How can a small helical protein grip a surface where greasy side chains, charges of both signs and stretches of loop lie side by side? Covering the nonpolar parts sheds water, but any polar group buried along the way needs a new partner. That is the problem posed by this site on the bacterial sulfur reduction protein DsrE.

The target sequence is: MHFVISATYGPTDPTRAMLPFIFAATALQDGDKVTLMLFADSVFTAVDGVAGKLVPVGPPNKYEDVVAHANATVLVCKPCLEARGLNGGALDRRVRLGGMNDFHAAAKEADAKVINF

The starting design, a minibinder of 94 residues, is: GRRLSPAEAEREIREVERFFRRQGGVSPRFLRLFRRASLRLAREAPAKVFYRFHFVLTLLKLDDPGSLASPEVLAALEEIERTGDADAFFRRFQ

Predicted starting complex, target first:
Amino acid sequence: MHFVISATYGPTDPTRAMLPFIFAATALQDGDKVTLMLFADSVFTAVDGVAGKLVPVGPPNKYEDVVAHANATVLVCKPCLEARGLNGGALDRRVRLGGMNDFHAAAKEADAKVINF
Amino acid sequence: GRRLSPAEAEREIREVERFFRRQGGVSPRFLRLFRRASLRLAREAPAKVFYRFHFVLTLLKLDDPGSLASPEVLAALEEIERTGDADAFFRRFQ
């Protein structure tokens, strides 16, 4: 299965910021492929050194499980990042810049299941 | 650069205030200064300065829950409110 996931919540809502990573980690453990797109404030979660500081209320922080996984592609919205005064140099080296066109392309794949957080 | 509208700035301030209140360890003085400094930057600076200011404060809070009560942080917010300029804040806390 290929899960195509969008995220919008950032570090000011740590529980919601982590929910897409928790789902993605579960999918990866089950042998699924994941494309995770970070939009809006969620781009801050992928800034180098930030995600480890988030303490969600509930299950553990799963950021590392996802970004390190060979079957996961983590995309960061470039216009969203630039609007917030950052560029790709600020990001975790394991994520990639992307845009709505990349999310749309992944979402159109025949085996894709789309989930929005 | 693009500037936030008053409505956009107000929405962002409320969202970040909600985070600070939920985390605890902030004073009414901090929240008042946070709001005043944020509104000053919304009027005087590009939107990216406003967002970066909120991001740096969020990181300070996540690193050390008591950090936003420090005299250093409060003084920096007073300076932003007075001057409309966040450069010294970024040099010190980023």

Every structure and every effect on binding described here comes from computation, not from experiment. Each round makes mutations in the working design, the best binder so far, and is judged against it.

Problem: Round 1 changes E to S at position 17, F to R at position 34 and D to A at position 63. Binder E17 and F34 have no steady hold on the target, while D63 rests against target K53 and forms a salt bridge with it. What happens?

Solution: The modelled interface deteriorates sharply, and the starting design stays. The mutant cannot be placed reliably on the target. Losing the salt bridge may matter, but so may putting a charge in place of F34, which could disturb the binder's fold.

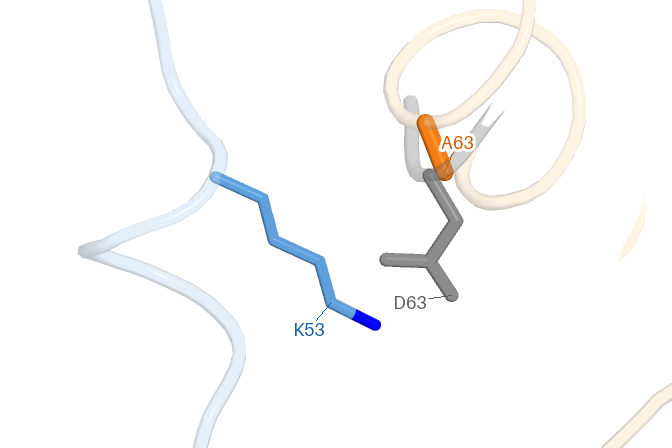
D to A at position 63 is shown beside target K53, with the old side chain gray, the new one orange and target residues blue. In every panel, a dashed line is a polar contact in that particular model; only those that persist from model to model count as bonds in the text.

Problem: Binder F19, on helix 1, lies against target T12 and P14, and T58, on helix 3, meets target P11 and T12. What comes of round 2, with F to Y at position 19 and T to S at position 58?

Solution: This pair is predicted to bind far worse and is dropped. No dependable pose emerges. One mutation adds a hydroxyl and the other removes a methyl, so together they may leave too little nonpolar surface against this target loop.

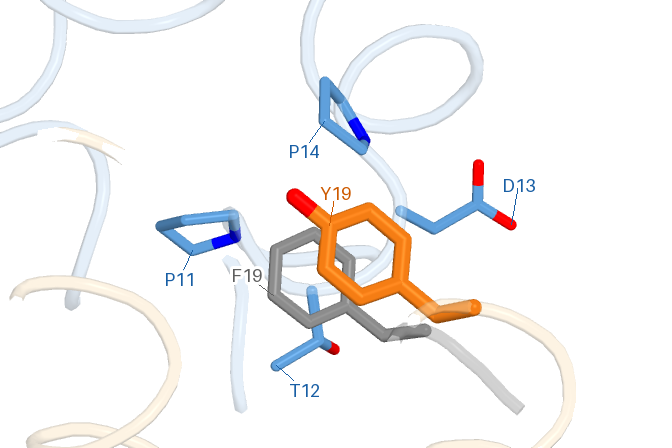
F to Y at position 19 is shown with target P11, T12, D13 and P14.

Problem: Round 3 makes R to Q at position 14, which has no steady target contact, and T to I at position 58, which touches target P11 and T12. How does it fare?

Solution: Computed binding goes up, and this becomes the working design. Binder I58 sits against target T12, E15 gains a hydrogen bond to that same threonine, and F19 loses target P14. A larger, nonpolar side chain plausibly covers the loop better, though Q14 may contribute indirectly.

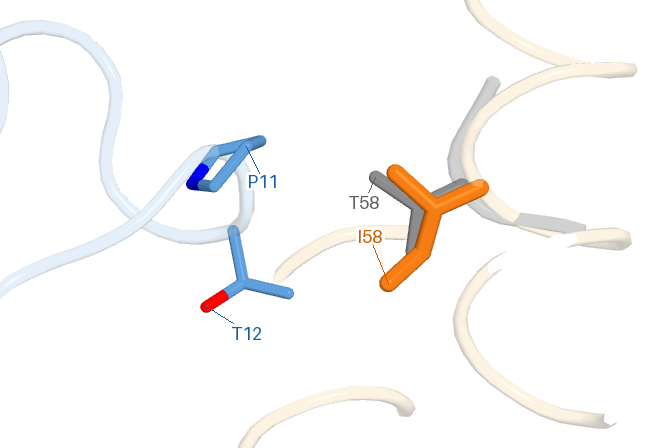
T to I at position 58 is shown with target P11 and T12.

Problem: Binder E12 lies near target D41, another negative charge, and F90 makes no lasting contact with the target. What follows in round 4 from E to R at position 12 and F to L at position 90?

Solution: The mutant outperforms the working design in silico and replaces it. Binder R12 forms a salt bridge with target D41. Elsewhere, binder E15 settles against target T12, R22 hydrogen-bonds to the T12 backbone, and R52 meets target G85. Trading repulsion for attraction is the likeliest reason, although L90 is not tested separately.

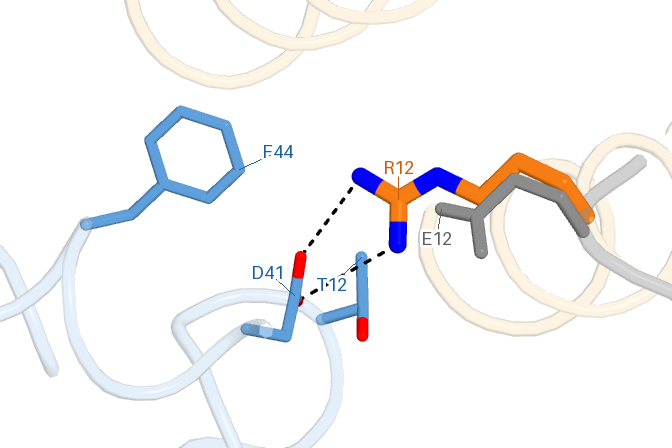
E to R at position 12 is shown with target T12, D41 and F44.

Problem: Round 5 makes R to Y at position 52, which touches target G85, and D to Y at position 63, the salt-bridge partner of target K53. What do the tyrosines do?

Solution: Computed binding falls steeply, and neither is kept. Binder Y52 leans on target L86, while Y63 still touches target K53 and hydrogen-bonds to the backbone of G49. The salt bridge is gone, however, and binder L59 loses target V50. The bulky rings may shift helix 3 out of register.

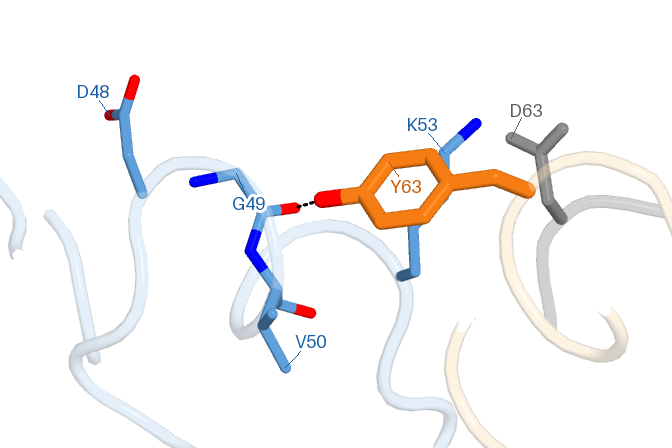
D to Y at position 63 is shown with target D48, G49, V50 and K53.

Problem: In the working design, binder F19 touches target T12 and L59 touches target V50. How does round 6 turn out, with F to Y at position 19 and L to I at position 59?

Solution: It underperforms in silico and is set aside. Both new residues keep the old partners, but binder E15 no longer nestles against target T12. The contacts explain little here; the added hydroxyl or isoleucine's branching near the backbone could each disturb the fit.

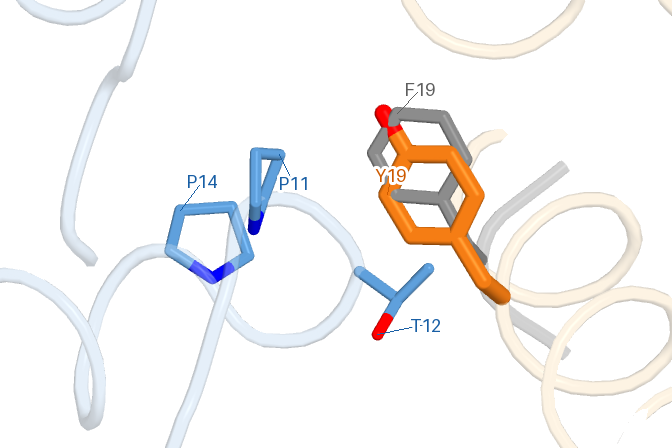
F to Y at position 19 is shown with target P11, T12 and P14.

Problem: Round 7 makes a single mutation, L to R at position 59, where the leucine lies against target V50. What is the effect?

Solution: The modelled interface improves, and R59 joins the working design. The arginine still covers target V50 and adds a hydrogen bond to the backbone of D48. Binder L62 gains contact with target L54, while D63 stops packing against target K53. A long hydrocarbon stem with a positive tip probably suits a spot where a valine neighbours an acidic residue.

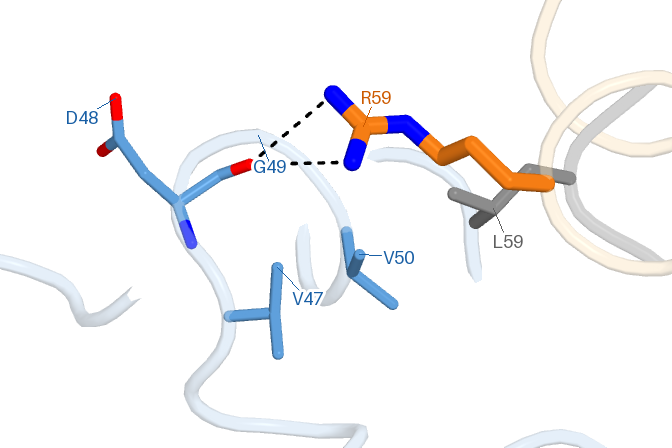
L to R at position 59 is shown with target V47, D48, G49 and V50.

Problem: Round 8 combines E to N at position 15, K to Q at position 48 and R to M at position 52. Binder E15 touches and hydrogen-bonds to target T12, near the like charge of D41. Binder K48 grazes target E82 through G85, and R52 bonds to the target's G85 backbone and touches L86. What is the net result?

Solution: Computed binding holds about level, so the working design stands. Binder N15 only brushes target T12, Q48 remains peripheral, and M52 lies along target R84, G85 and L86. Extra packing and relief of repulsion may offset the lost hydrogen bonds.

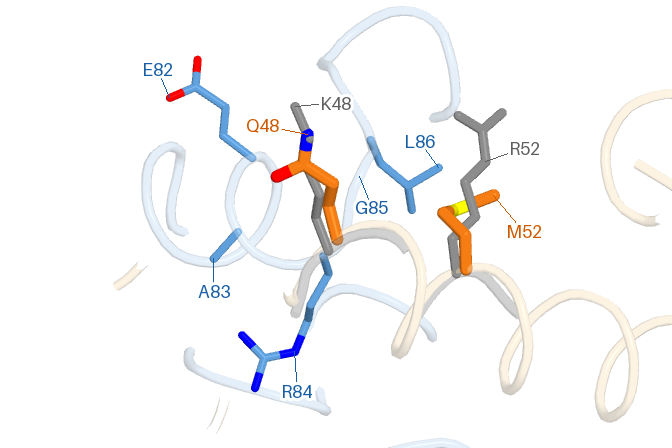
R to M at position 52 and K to Q at position 48 are shown with target E82, A83, R84, G85 and L86.

Problem: Binder R12 has its salt bridge to target D41, whereas A69 and I80 have no steady partners on the target. What does round 9 bring, with R to Y at position 12, A to D at position 69 and I to V at position 80?

Solution: The trio is predicted to bind better and is carried forward. Binder Y12 both hydrogen-bonds to target D41 and rests against it, while D69 and V80 stay out of contact. A neutral donor can apparently satisfy this aspartate too, but the gain cannot be assigned to tyrosine alone.

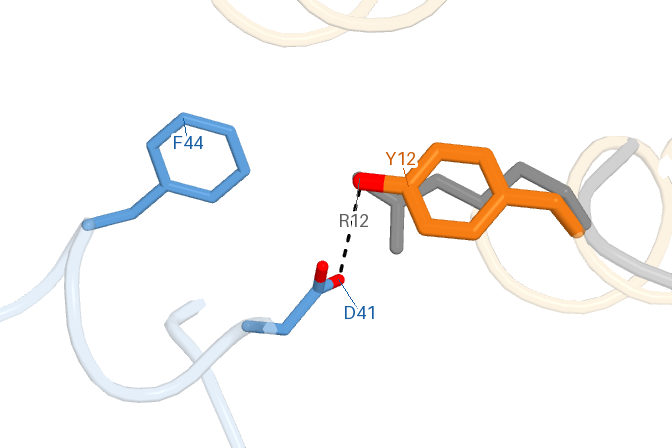
R to Y at position 12 is shown with target D41 and F44.

Problem: Round 10 makes R to A at position 22, which hydrogen-bonds to the backbone of target T12, and D to N at position 69, a loop residue with no steady contact. How does the design respond?

Solution: The modelled interface is essentially unchanged, and the mutations are not adopted. Neither A22 nor N69 engages the target, which suggests that the arginine's hydrogen bond is dispensable.

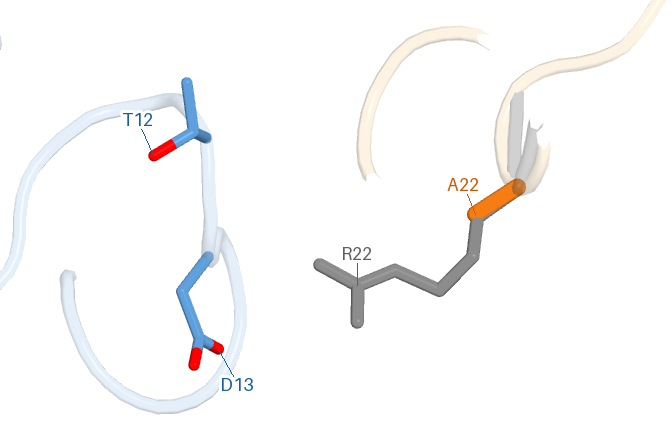
R to A at position 22 is shown with target T12 and D13.

Problem: Binder Y12 touches target D41 and hydrogen-bonds to it. What happens in round 11, with only Y to K at position 12?

Solution: The two designs tie in silico, and Y12 remains. Binder K12 makes a salt bridge with target D41, so a charged donor and a neutral one seem to serve about equally.

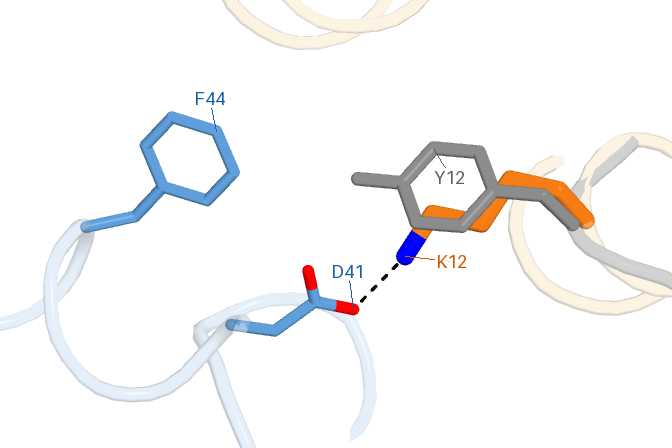
Y to K at position 12 is shown with target D41 and F44.

Problem: Round 12 makes Y to E at position 12, E to R at position 15 and R to Q at position 59. Binder Y12 bonds to target D41, E15 bonds to target T12 near the acidic D13, and R59 meets target V50 and the D48 backbone. Where does this lead?

Solution: Computed binding goes down by a wide margin, and all three are discarded. Binder R15 keeps the hold on target T12 and forms a salt bridge with D41. Yet E12 has no steady partner, Q59 only skims target V47 and V50, and F19 loses target P11. The new bridge probably cannot repay the losses at positions 12 and 59.

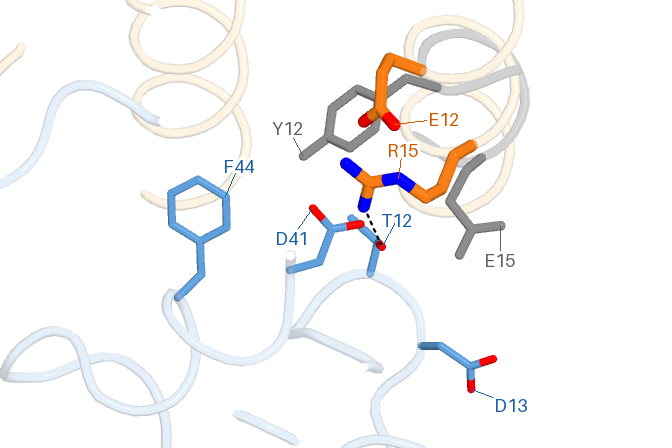
E to R at position 15 and Y to E at position 12 are shown with target T12, D13, D41 and F44.

Problem: What about round 13, with Y to S at position 12, the partner of target D41, and A to E at position 47, which just brushes target A83?

Solution: This version is predicted to bind worse and is not kept. Binder S12 loses steady contact with the target, and E47 stays marginal. Serine has a hydroxyl, as tyrosine does, but is probably too short to reach target D41. The added charge at position 47 may also cost something.

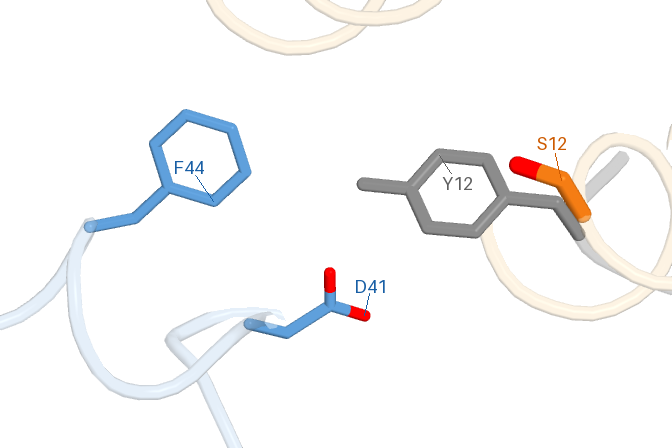
Y to S at position 12 is shown with target D41 and F44.

Problem: Binder F19 covers target P11 and T12, and Y51 lies against target R84. What results in round 14 from F to S at position 19 and Y to E at position 51?

Solution: The modelled interface deteriorates severely, so the working design is retained. The mutant finds no trustworthy placement. Glutamate could in principle pair with target R84, but removing two aromatic rings likely strips away too much packing surface.

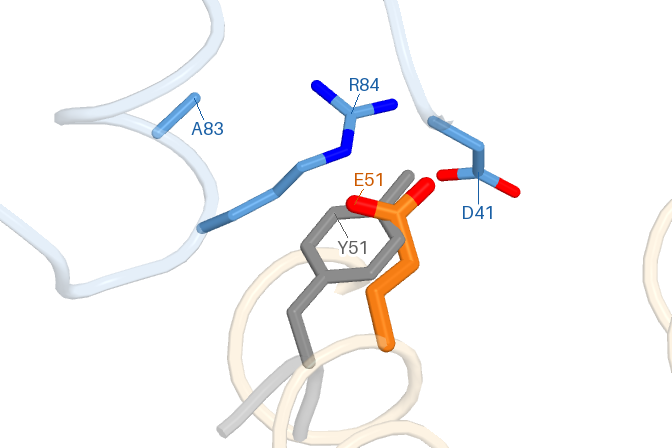
Y to E at position 51 is shown with target D41, A83 and R84.

Problem: Round 15 makes only R to K at position 59, where the arginine touches target V50 and bonds to the D48 backbone. Does it make a difference?

Solution: Computed binding scarcely moves, and R59 stays. Binder K59 keeps target V50 but lacks the hydrogen bond. Length and positive charge, which both residues share, thus seem to matter more than that bond.

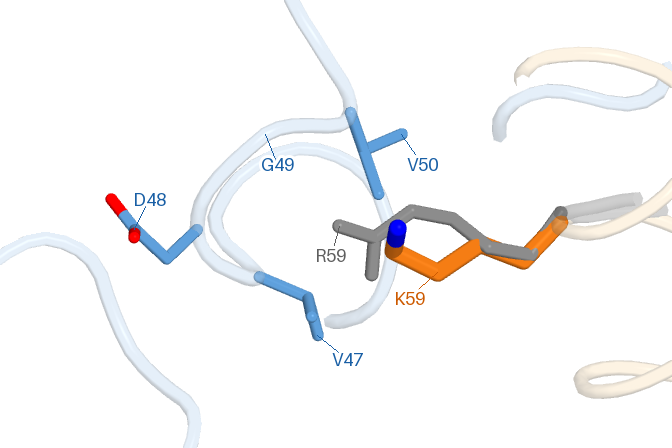
R to K at position 59 is shown with target V47, D48, G49 and V50.

Problem: Round 16 pairs I to F at position 58, which touches target T12, with R to K at position 59, which meets target V50 and D48. How does the pair compare?

Solution: It performs about the same in silico and is not adopted. Binder F58 spans target P11, T12 and V50, and K59 touches target G49 and V50. Binder Y51 gains target F44 and L62 gains V50, but Y12 loses its hydrogen bond to target D41, F19 loses P11 and F55 loses L86. The larger ring appears to redistribute contacts without net benefit.

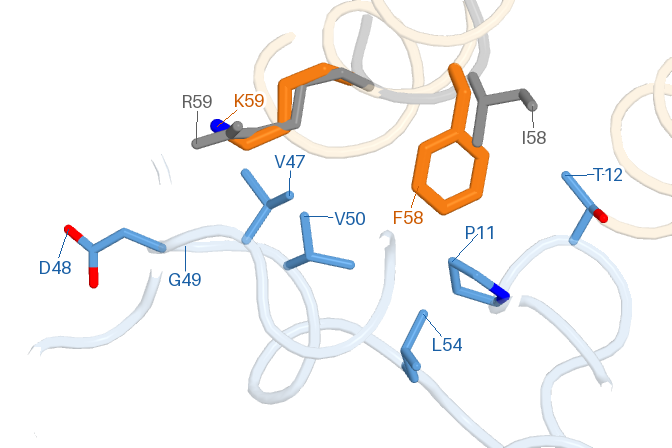
R to K at position 59 and I to F at position 58 are shown with target P11, T12, V47, D48, G49, V50 and L54.

Problem: Round 17 makes F to Y at position 19, Y to F at position 51 and L to I at position 62. These binder residues touch, respectively, target P11 and T12, target R84, and target K53 and L54. What do three conservative mutations do?

Solution: The design is predicted to bind much worse, and none is carried forward. Binder F51 keeps target R84, but Y19 loses target P11 and I62 loses target L54. Close nonpolar fit may be sensitive to small changes in shape, though the blame cannot be divided.

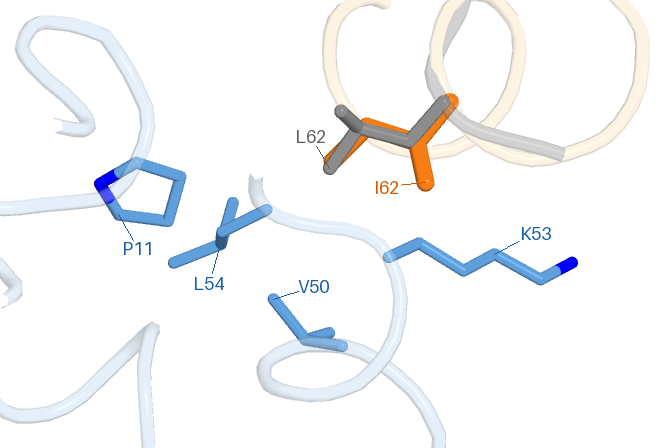
L to I at position 62 is shown with target P11, V50, K53 and L54.

Problem: Binder R22 hydrogen-bonds to the backbone of target T12. What follows in round 18 from R to H at position 22 alone?

Solution: Computed binding drops heavily, and R22 stays. Binder H22 has no steady contact, E15 loses both its bond and its packing with target T12, and F55 loses target L86. Since alanine was tolerated here in round 10, the missing arginine bond is an unlikely explanation. The histidine ring may instead unsettle how helix 1 sits.

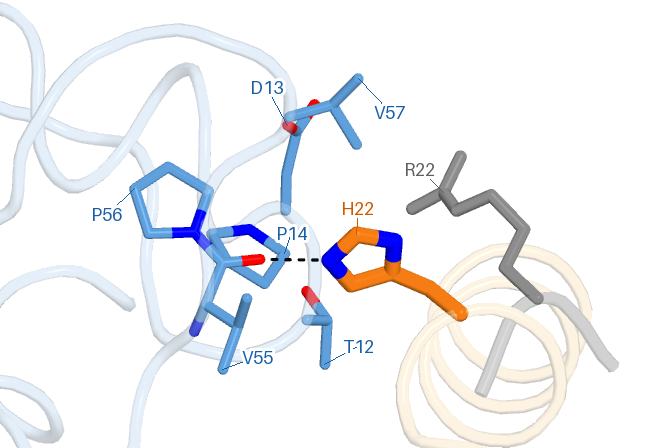
R to H at position 22 is shown with target T12, D13, P14, V55, P56 and V57.

The best design overall is the one from round 9, which is predicted to bind far better than the start. It carries Y12, Q14, I58, R59, D69, V80 and L90.

Its sequence is: GRRLSPAEAERYIQEVERFFRRQGGVSPRFLRLFRRASLRLAREAPAKVFYRFHFVLIRLKLDDPGSLDSPEVLAALEEVERTGDADAFLRRFQ

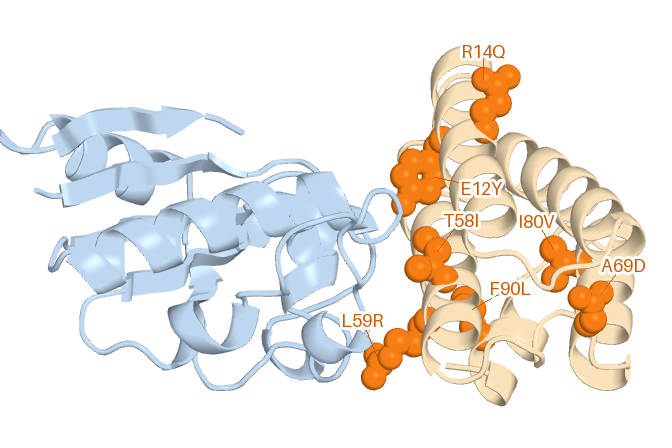
The whole final complex is shown with the target pale blue, the binder pale orange and the side chains that differ from the start as orange spheres.

What, then, does this target want? The predictions favor a nonpolar core presented by helices 1 and 3. Binder F19 and a sizeable nonpolar residue at position 58, I or F, cover the target loop at P11 and T12. Binder Y51 lies against target R84, and L62 against K53 and L54. Binder F55, though never varied, reaches target F44, V47, V50 and L86.

Around that core, the predictions favor a long hydrogen-bond donor such as Y or K at position 12, facing target D41, and a long positive side chain, R or K, at position 59, over target V50. The hydrogen bonds from binder E15, R22 and R52 look negotiable.

The clearest thing to avoid is H at position 22. Acidic or short residues at position 12, Y or S at position 19, and replacements for Y51, L62 or D63 also accompany poorer computed binding, although each of those mutations is tested only alongside others.